The starting design is a 93-residue minibinder modelled against a bacterial DUF1579 domain-containing protein. Its fourth strand pairs with a target strand, while its helix and the following loop cover a neighbouring, largely hydrophobic surface. All structures and changes in binding described here come from a computational model that assesses predicted interfaces, and none is measured.

Target: MTHTFLLEEGTWSARGFLVDNDGVRNPVEGQVTTTHAEDQWMHEGYMRVLAFPPVELSSIYEIVPFHEGSDITQWKSVNPVLGELSGTFTLVDDSILSVYHSPDGTYVGTEYLRKVSPDVYQNRGVLTSSANRVSSWCVELIRTKSGS

Starting design: MRVTIQVSPDLTIEIVHRRNDDDDDYYDLLLFREYDSDSSNRTPDGTATFPRDEDDDAALRNALRIALSFFLGFVFSSDEIEDIIDEIMEELQ

Co-folded model of the target and the binder:
């Protein structure tokens, strides 16, 4: 299965909801842009949690480009509180799967991105600490700009 | 008015009181990783903006709780967040 999210340059909008550790659902919206440099892919943008007040958090991912013939790669992202998150992206048929952790391994996250069409992905994920949910999310990603 | 709270060696919260063109009072709550005390402008890693209501301390505390829970809830307990809120409220007085 060919993929467009992450594997092609472009800009995507995000819309859905995030559930906090108390089980409270908050609408979210955001935007991310993927660019491909020769030795590093960048995936950066923001997510806005539509609570009262609205809260906006920036995100920056540094992704090792997929080698030709490889279905897995590594990424890093700086979290303001948890430090540098480290994880993998693994291509599995119609989905991109990710597992990641905080530097000391206390926080572990997992998510998938399922291709619905070249311009639409579904994203589901959870971040846990000590077997407890910190947050979970259900987001639809819609491509708004192609890189080329 | 600006209140700065260093919540860890690498993590700083700022609260800035602002007034817009319509004379409305509001607060900007800003999260910074690796705070730099130079006068240069820095892009915050997190932001929240909410109205200032001098007559409703409970509403202000609730707004701070919501925003700080998203900023800090990964690592800081609810009790620690309440302590940070108390410090902010004391400084704003």
């Amino acid at each position: 299965m060919t993929h467009t999210f992450l594997l092609e340059e472009g800009t995507w909008s995000a819309r859905g909801f995030l559930v906090d550790n108390d089980g409270v659902r908050n609408p979210v919206e955001g935007q991310v842009t993927t660019t491909h440099a020769e030795d590093q892919w960048m995936h950066e943008g923001y997510m806005r949690v539509l609570a009262f007040p609205p809260v906006e958090l920036s995100s920056i991912y540094e992704i090792v480009p997929f080698h030709e013939g490889s279905d897995i790669t590594q990424w890093k992202s700086v979290n303001p509180v948890l430090g540098e998150l480290s994880g993998t992206f693994t291509l599995v048929d119609d989905s991109i799967l990710s597992v990641y952790h905080s530097p000391d391994g206390t926080y572990v996250g997992t998510e998938y991105l399922r291709k619905v069409s070249p311009d639409v992905y579904q994203n589901r994920g959870v971040l846990t600490s000590s077997a407890n949910r910190v947050s979970s999310w259900c987001v639809e990603l819609i491509r708004t700009k192609s890189g080329s | 008015m600006r209140v700065t709270i260093q919540v860890s060696p690498d993590l700083t919260i700022e609260i800035v009181h602002r007034r817009n063109d319509d004379d409305d009072d509001y607060y900007d709550l800003l999260l910074f990783r690796e705070y730099d005390s130079d006068s240069s402008n820095r892009t915050p890693d997190g932001t929240a903006t909410f109205p200032r209501d001098e007559d409703d301390d409970a509403a202000l505390r609730n707004a701070l709780r919501i925003a700080l829970s998203f900023f800090l809830g990964f690592v800081f307990s609810s009790d620690e967040i309440e302590d940070i809120i108390d410090e902010i409220m004391e400084e704003l007085q």

Binder D45 and T47 form backbone hydrogen bonds with target S58 and E56, respectively. From the helix, binder A63, I66, F70 and F71 cover target V49, F52, P53, V55 and L57. Binder L31 and R33 meet the target loop at P80, while binder F74 and V75 reach target V81, L82, Y107, L127 and V134. Each design below mutates the working design, the best so far, and is compared with it.

The first design changes R to K at position 19 and ranks about the same. Both side chains are positively charged, and neither makes steady contact with the target from this site on the second strand. The arginine stays.

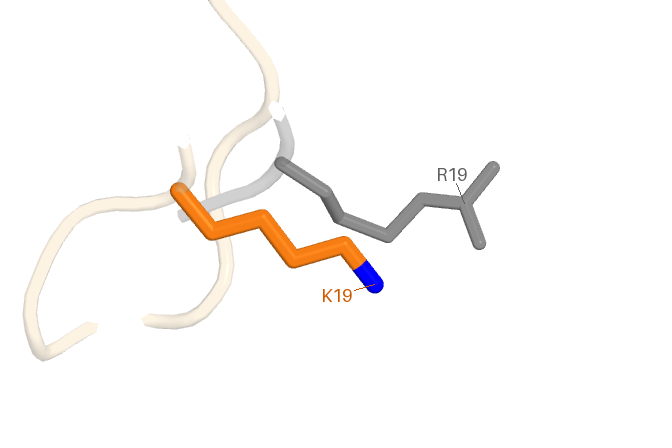
R to K at position 19, with no target residue close enough to draw; close-ups show old side chains in gray, new ones in orange and target residues in blue. These views use one predicted model apiece and draw its polar contacts as dashes; the text goes by what most predictions agree on, which may be fewer bonds.

With L to V at position 31, D to W at position 45 and A to V at position 48, the design is predicted to bind far worse. Originally, L31 and D45 touch target P80 and A48 touches target V55. The mutant cannot be placed reliably. Extra bulk on the pairing strand may interfere, but no single mutation can be blamed.

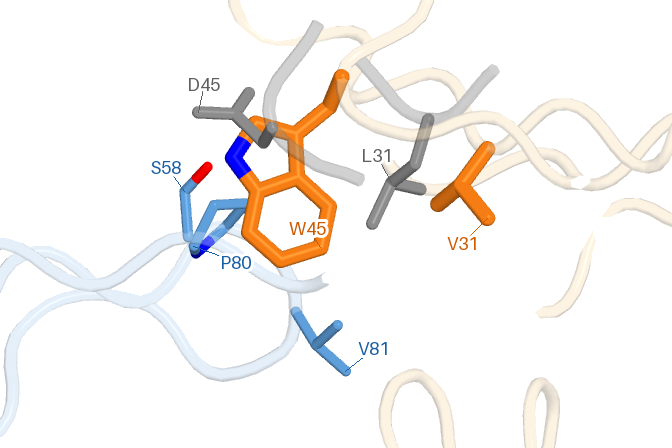
D to W at position 45 and L to V at position 31, with target S58, P80 and V81.

Changing F to T at position 50, I to L at position 66 and F to L at position 71 makes the modelled interaction much weaker. The original residues cover target F52, P53, V55 and L57. Losing two aromatic rings plausibly leaves this patch underfilled, although the model offers no dependable complex to inspect.

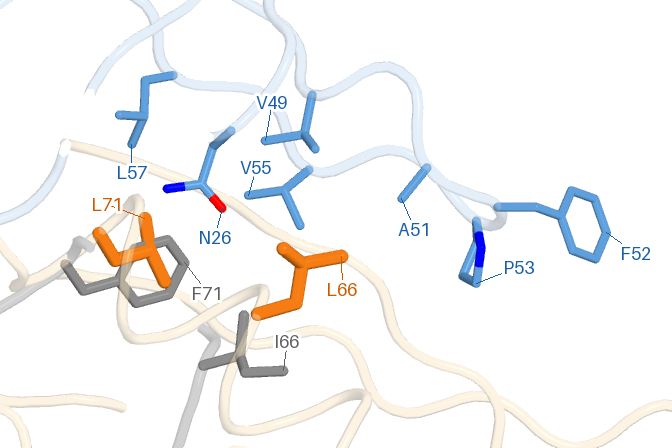
F to L at position 71 and I to L at position 66, with target residues including F52, P53, V55 and L57.

For P to K at position 44, L to V at position 72 and V to M at position 75, the predicted effect is strongly negative. P44 only grazes target S58, L72 grazes target V81, and V75 rests against that same valine. The mutant's placement is uncertain, and these modest contacts do not explain so large a loss.

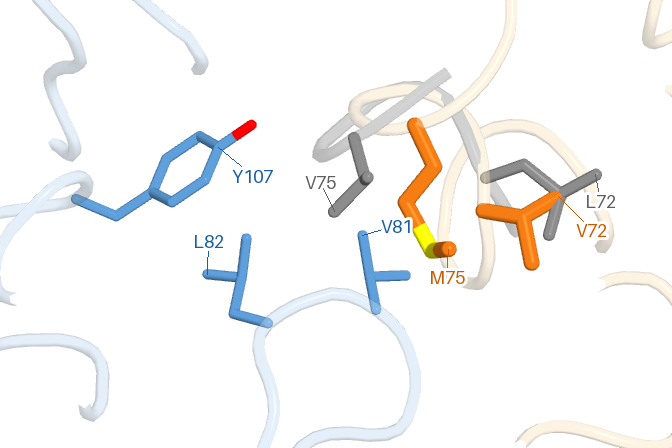
V to M at position 75 and L to V at position 72, with target V81, L82 and Y107.

F to I at position 74 leaves predicted binding about level. Isoleucine keeps the contacts with target L82 and V134 and the backbone hydrogen bond to target Y107, trading packing against L127 for packing against Y107. Elsewhere, binder R33 loses its hydrogen bond to target N79. An aromatic ring seems optional here, though F74 is retained.

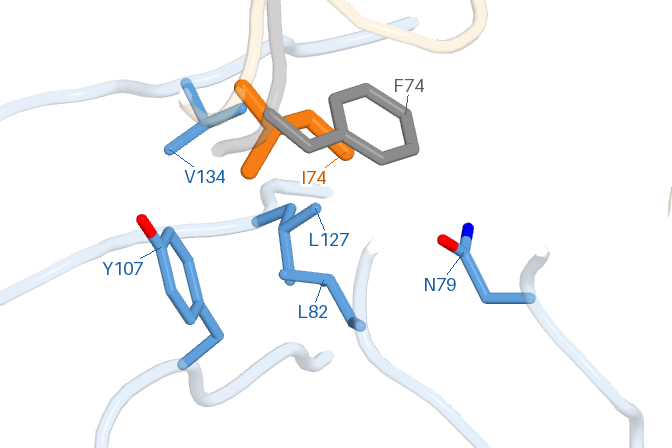
F to I at position 74, with target N79, L82, Y107, L127 and V134.

V to I at position 75 also has little predicted effect. Either branched side chain lies against target V81, and the extra carbon finds no new partner. The working design keeps valine.

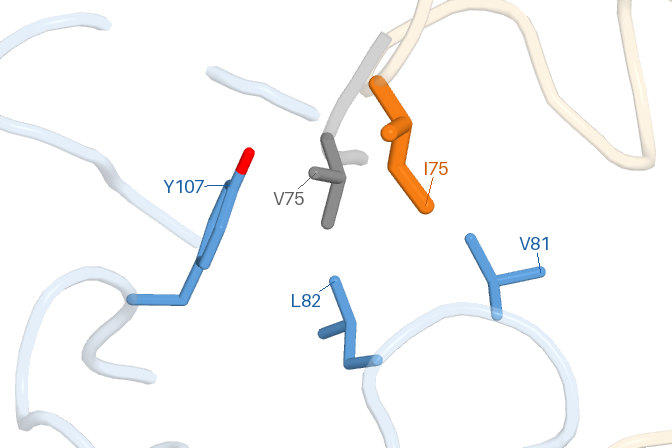
V to I at position 75, with target V81, L82 and Y107.

The design with R to I at position 33 is predicted to bind more weakly. The loop arginine rests on target P80 and hydrogen-bonds to the backbone of target N79 and P80. Isoleucine cannot donate such bonds, which may contribute, though the mutant has no reliable pose.

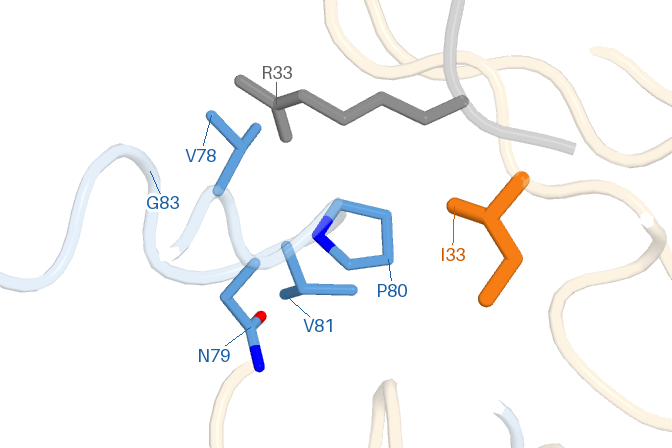
R to I at position 33, with target V78, N79, P80, V81 and G83.

L to F at position 11 ranks far lower. This leucine on the second strand only brushes target P80 and V81. A rigid ring may crowd that loop or disturb the binder's core, but the resulting model is too uncertain to tell.

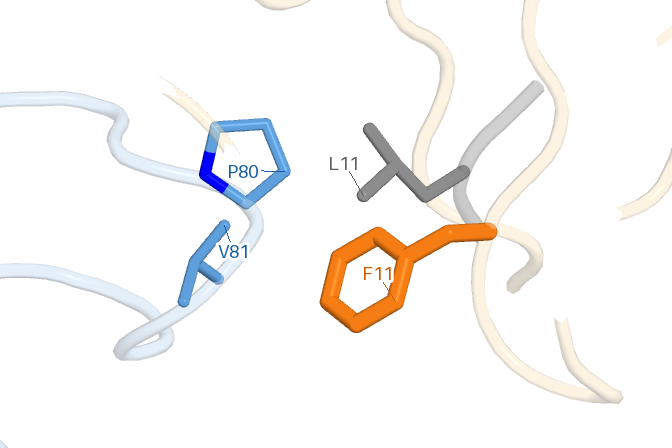
L to F at position 11, with target P80 and V81.

With V to A at position 75, the predicted effect is negative, and the complex is no longer well defined. Since isoleucine is tolerated here, alanine is probably too small to maintain the packing against target V81.

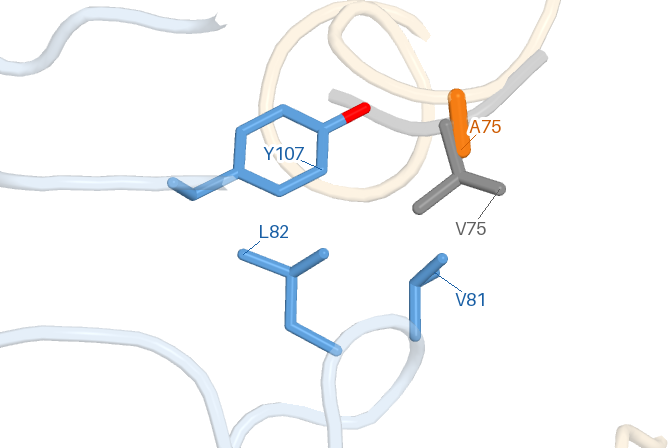
V to A at position 75, with target V81, L82 and Y107.

The next design combines D to I at position 45, G to H at position 46 and T to I at position 47, and is predicted to bind far more weakly. This stretch pairs with target E56 to S58, with G46 only lightly touching the target. No trustworthy pose emerges. Although the pairing uses binder backbone atoms, bulkier side chains could keep the strands apart.

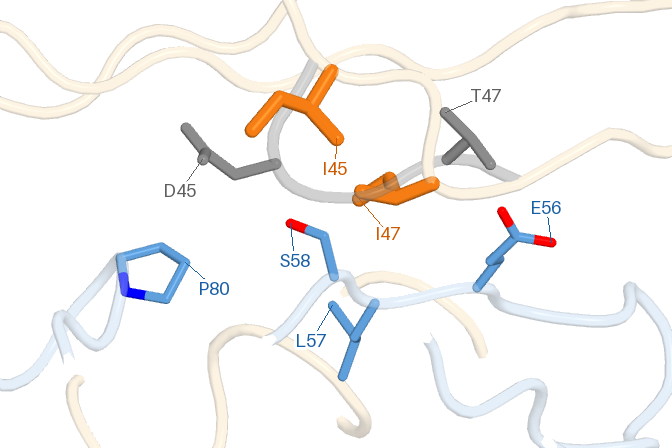
D to I at position 45 and T to I at position 47, overlaid on the earlier design's pose, with target E56, L57, S58 and P80.

R to L at position 33 weakens the modelled interaction greatly and leaves the binder's position unresolved. Like isoleucine, leucine lacks the reach and polar tip that arginine presents to target N79 and P80. Together, these designs suggest that a purely aliphatic side chain suits this site poorly.

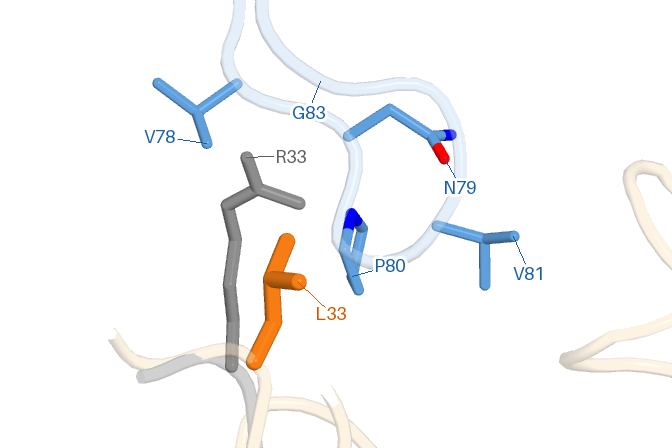
R to L at position 33, overlaid on the earlier design's pose, with target V78, N79, P80, V81 and G83.

Combining F to Y at position 32, D to V at position 45 and F to Y at position 70 gives a design that ranks much lower. F32 has no steady target contact, D45 pairs with target S58, and F70 covers target V49 and V55. Without a reliable complex, the effects of the added hydroxyls and the lost charge cannot be separated.

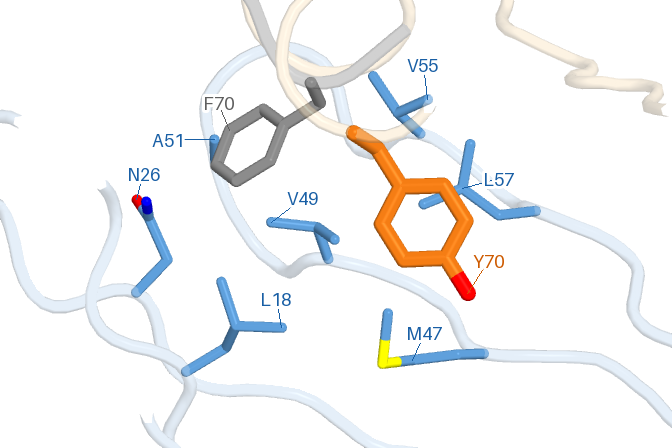
F to Y at position 70, with target residues including M47, V49, V55 and L57.

D to F at position 45, F to H at position 70 and V to I at position 75 are together predicted to bind far worse, again without a settled pose. I75 is tolerated alone, so suspicion falls on the ring added to the pairing strand or the more polar histidine facing target V49 and V55.

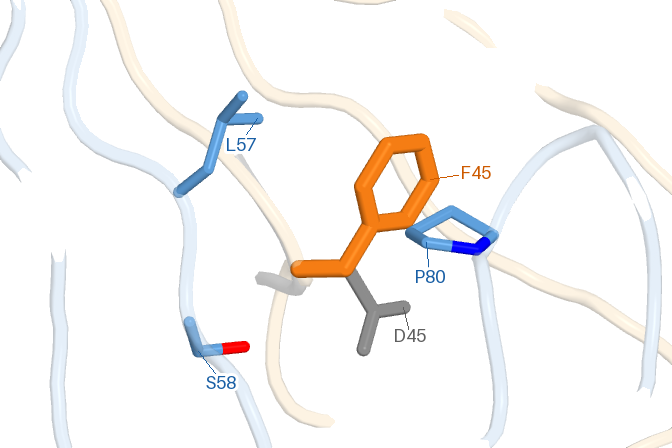
D to F at position 45, overlaid on the earlier design's pose, with target L57, S58 and P80.

L to I at position 60 is predicted to bind better. Neither residue makes steady target contact from this helix site, so the contacts do not explain the gain; a change in the binder's own packing is possible. This becomes the working design.

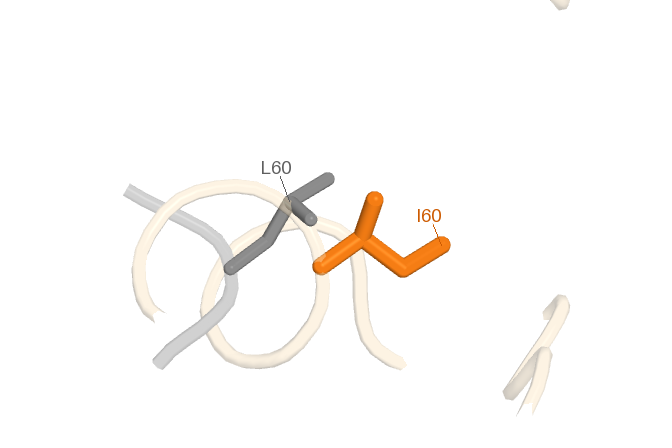
L to I at position 60, with no target residue close enough to draw.

Adding E to D at position 34, S to N at position 69 and F to Y at position 71 makes the modelled interaction weaker. Positions 34 and 69 lack steady target contact before and after. Y71 keeps target L57 but exchanges V55 for P80 as the binder shifts. Binder T47 now pairs with target S58 instead of E56, displacing D45, and F50 leaves target P53. New packing of binder R33 on target G83 and binder D45 on target V78 apparently does not compensate. The mutations are dropped.

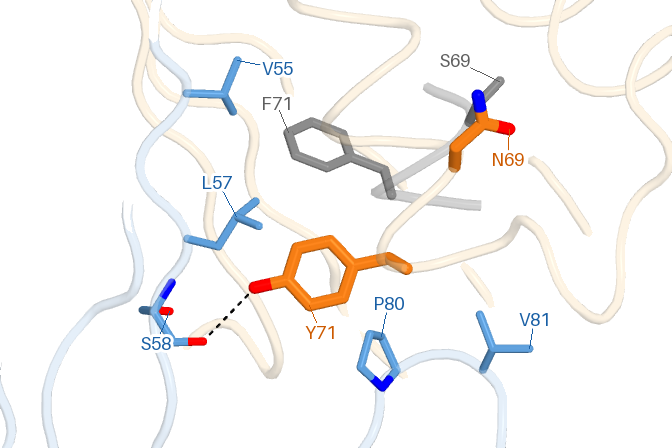
F to Y at position 71 and S to N at position 69, with target V55, L57, S58, P80 and V81.

The design with T to K at position 49, F to Y at position 70 and F to Y at position 71 is predicted to bind more tightly. The same shift occurs, but position 49, which previously skimmed target P53 and P54, now pairs its backbone with target E56. Y70 moves from target V49 and V55 to M47 and L57. Y71 lies against target L57 and P80 and hydrogen-bonds to the side chain and backbone of target S58, which a phenylalanine ring cannot do. The fuller strand pairing may help, but each tyrosine also occurs in a lower-ranked design, so credit belongs to the combination. All three mutations join I60 in the working design.

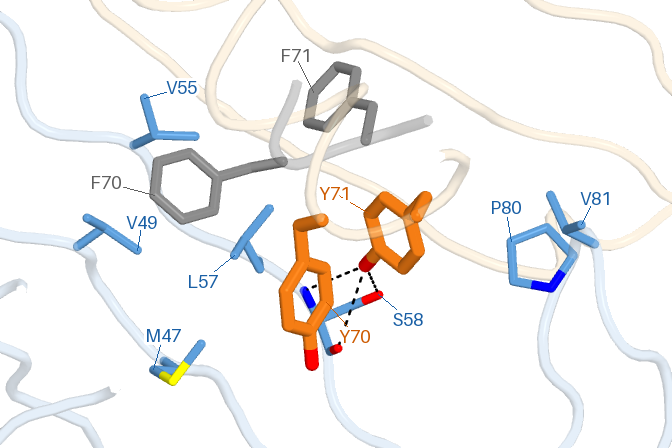
F to Y at positions 71 and 70, with target M47, V49, V55, L57, S58, P80 and V81.

For T to E at position 47, L to I at position 72 and F to Y at position 76, the predicted effect is positive. E47 preserves backbone pairing with target S58, although both position 47 and Y71 lose hydrogen bonds to that serine's side chain. I72 keeps the contact L72 has in the shifted pose with target V81, which Y76, previously without a steady partner, and binder L11 now also pack against. Binder A59 gains contact with target P53, and the Y71 backbone bonds to target N79. Fuller enclosure of V81 may outweigh the lost bonds, though no mutation is isolated. All three are kept.

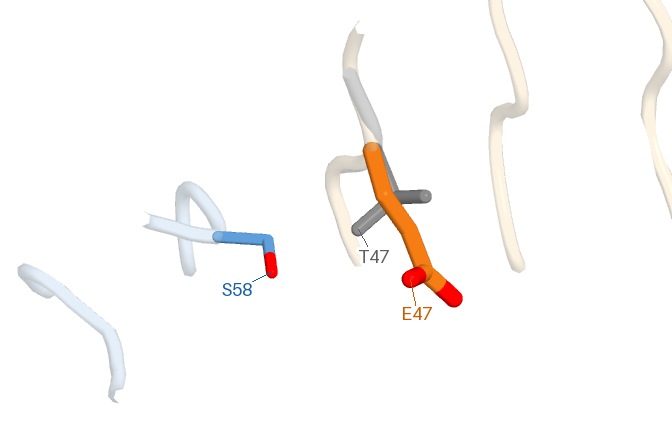
T to E at position 47, with target S58.

This last design is the best overall. It carries E47, K49, I60, Y70, Y71, I72 and Y76, has a confidently modelled interface and is predicted to bind far better than the start.

Final design: MRVTIQVSPDLTIEIVHRRNDDDDDYYDLLLFREYDSDSSNRTPDGEAKFPRDEDDDAAIRNALRIALSYYIGFVYSSDEIEDIIDEIMEELQ

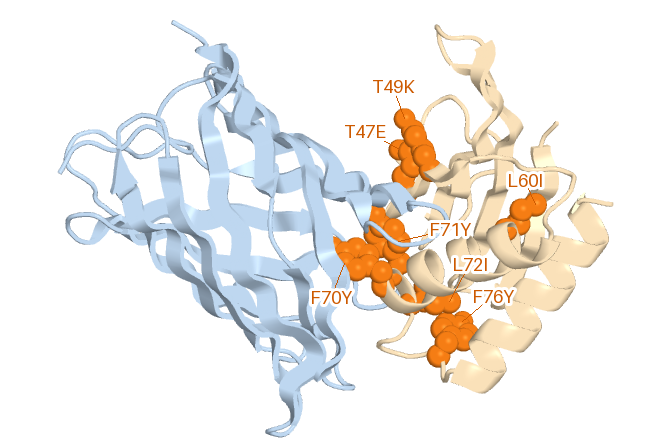
The whole final complex, with the target in pale blue, the binder in pale orange and side chains that differ from the start as orange spheres.

For this target, the predictions favor a strand whose backbone pairs with target S58 and E56, here through binder positions 47 and 49. Beside it, they favor tyrosines together at binder 70 and 71, covering target M47, L57 and P80, with a hydrogen bond from Y71 to the S58 backbone. Binder A59, A63 and I66 supply nonpolar cover for target P53, V49 and V55. Target V81 is best surrounded by hydrophobic or aromatic side chains at binder 11, 72, 75 and 76, with valine or isoleucine at 75. Binder 74 suits phenylalanine or isoleucine against target L82, Y107 and V134, and arginine is preferred at binder 33 beside target P80.

The predictions argue against isoleucine or leucine at binder 33, phenylalanine at 11 and alanine at 75. Hydrophobic replacements for D45 and smaller side chains at 50 and 71 also warrant caution, although these appear only alongside other mutations.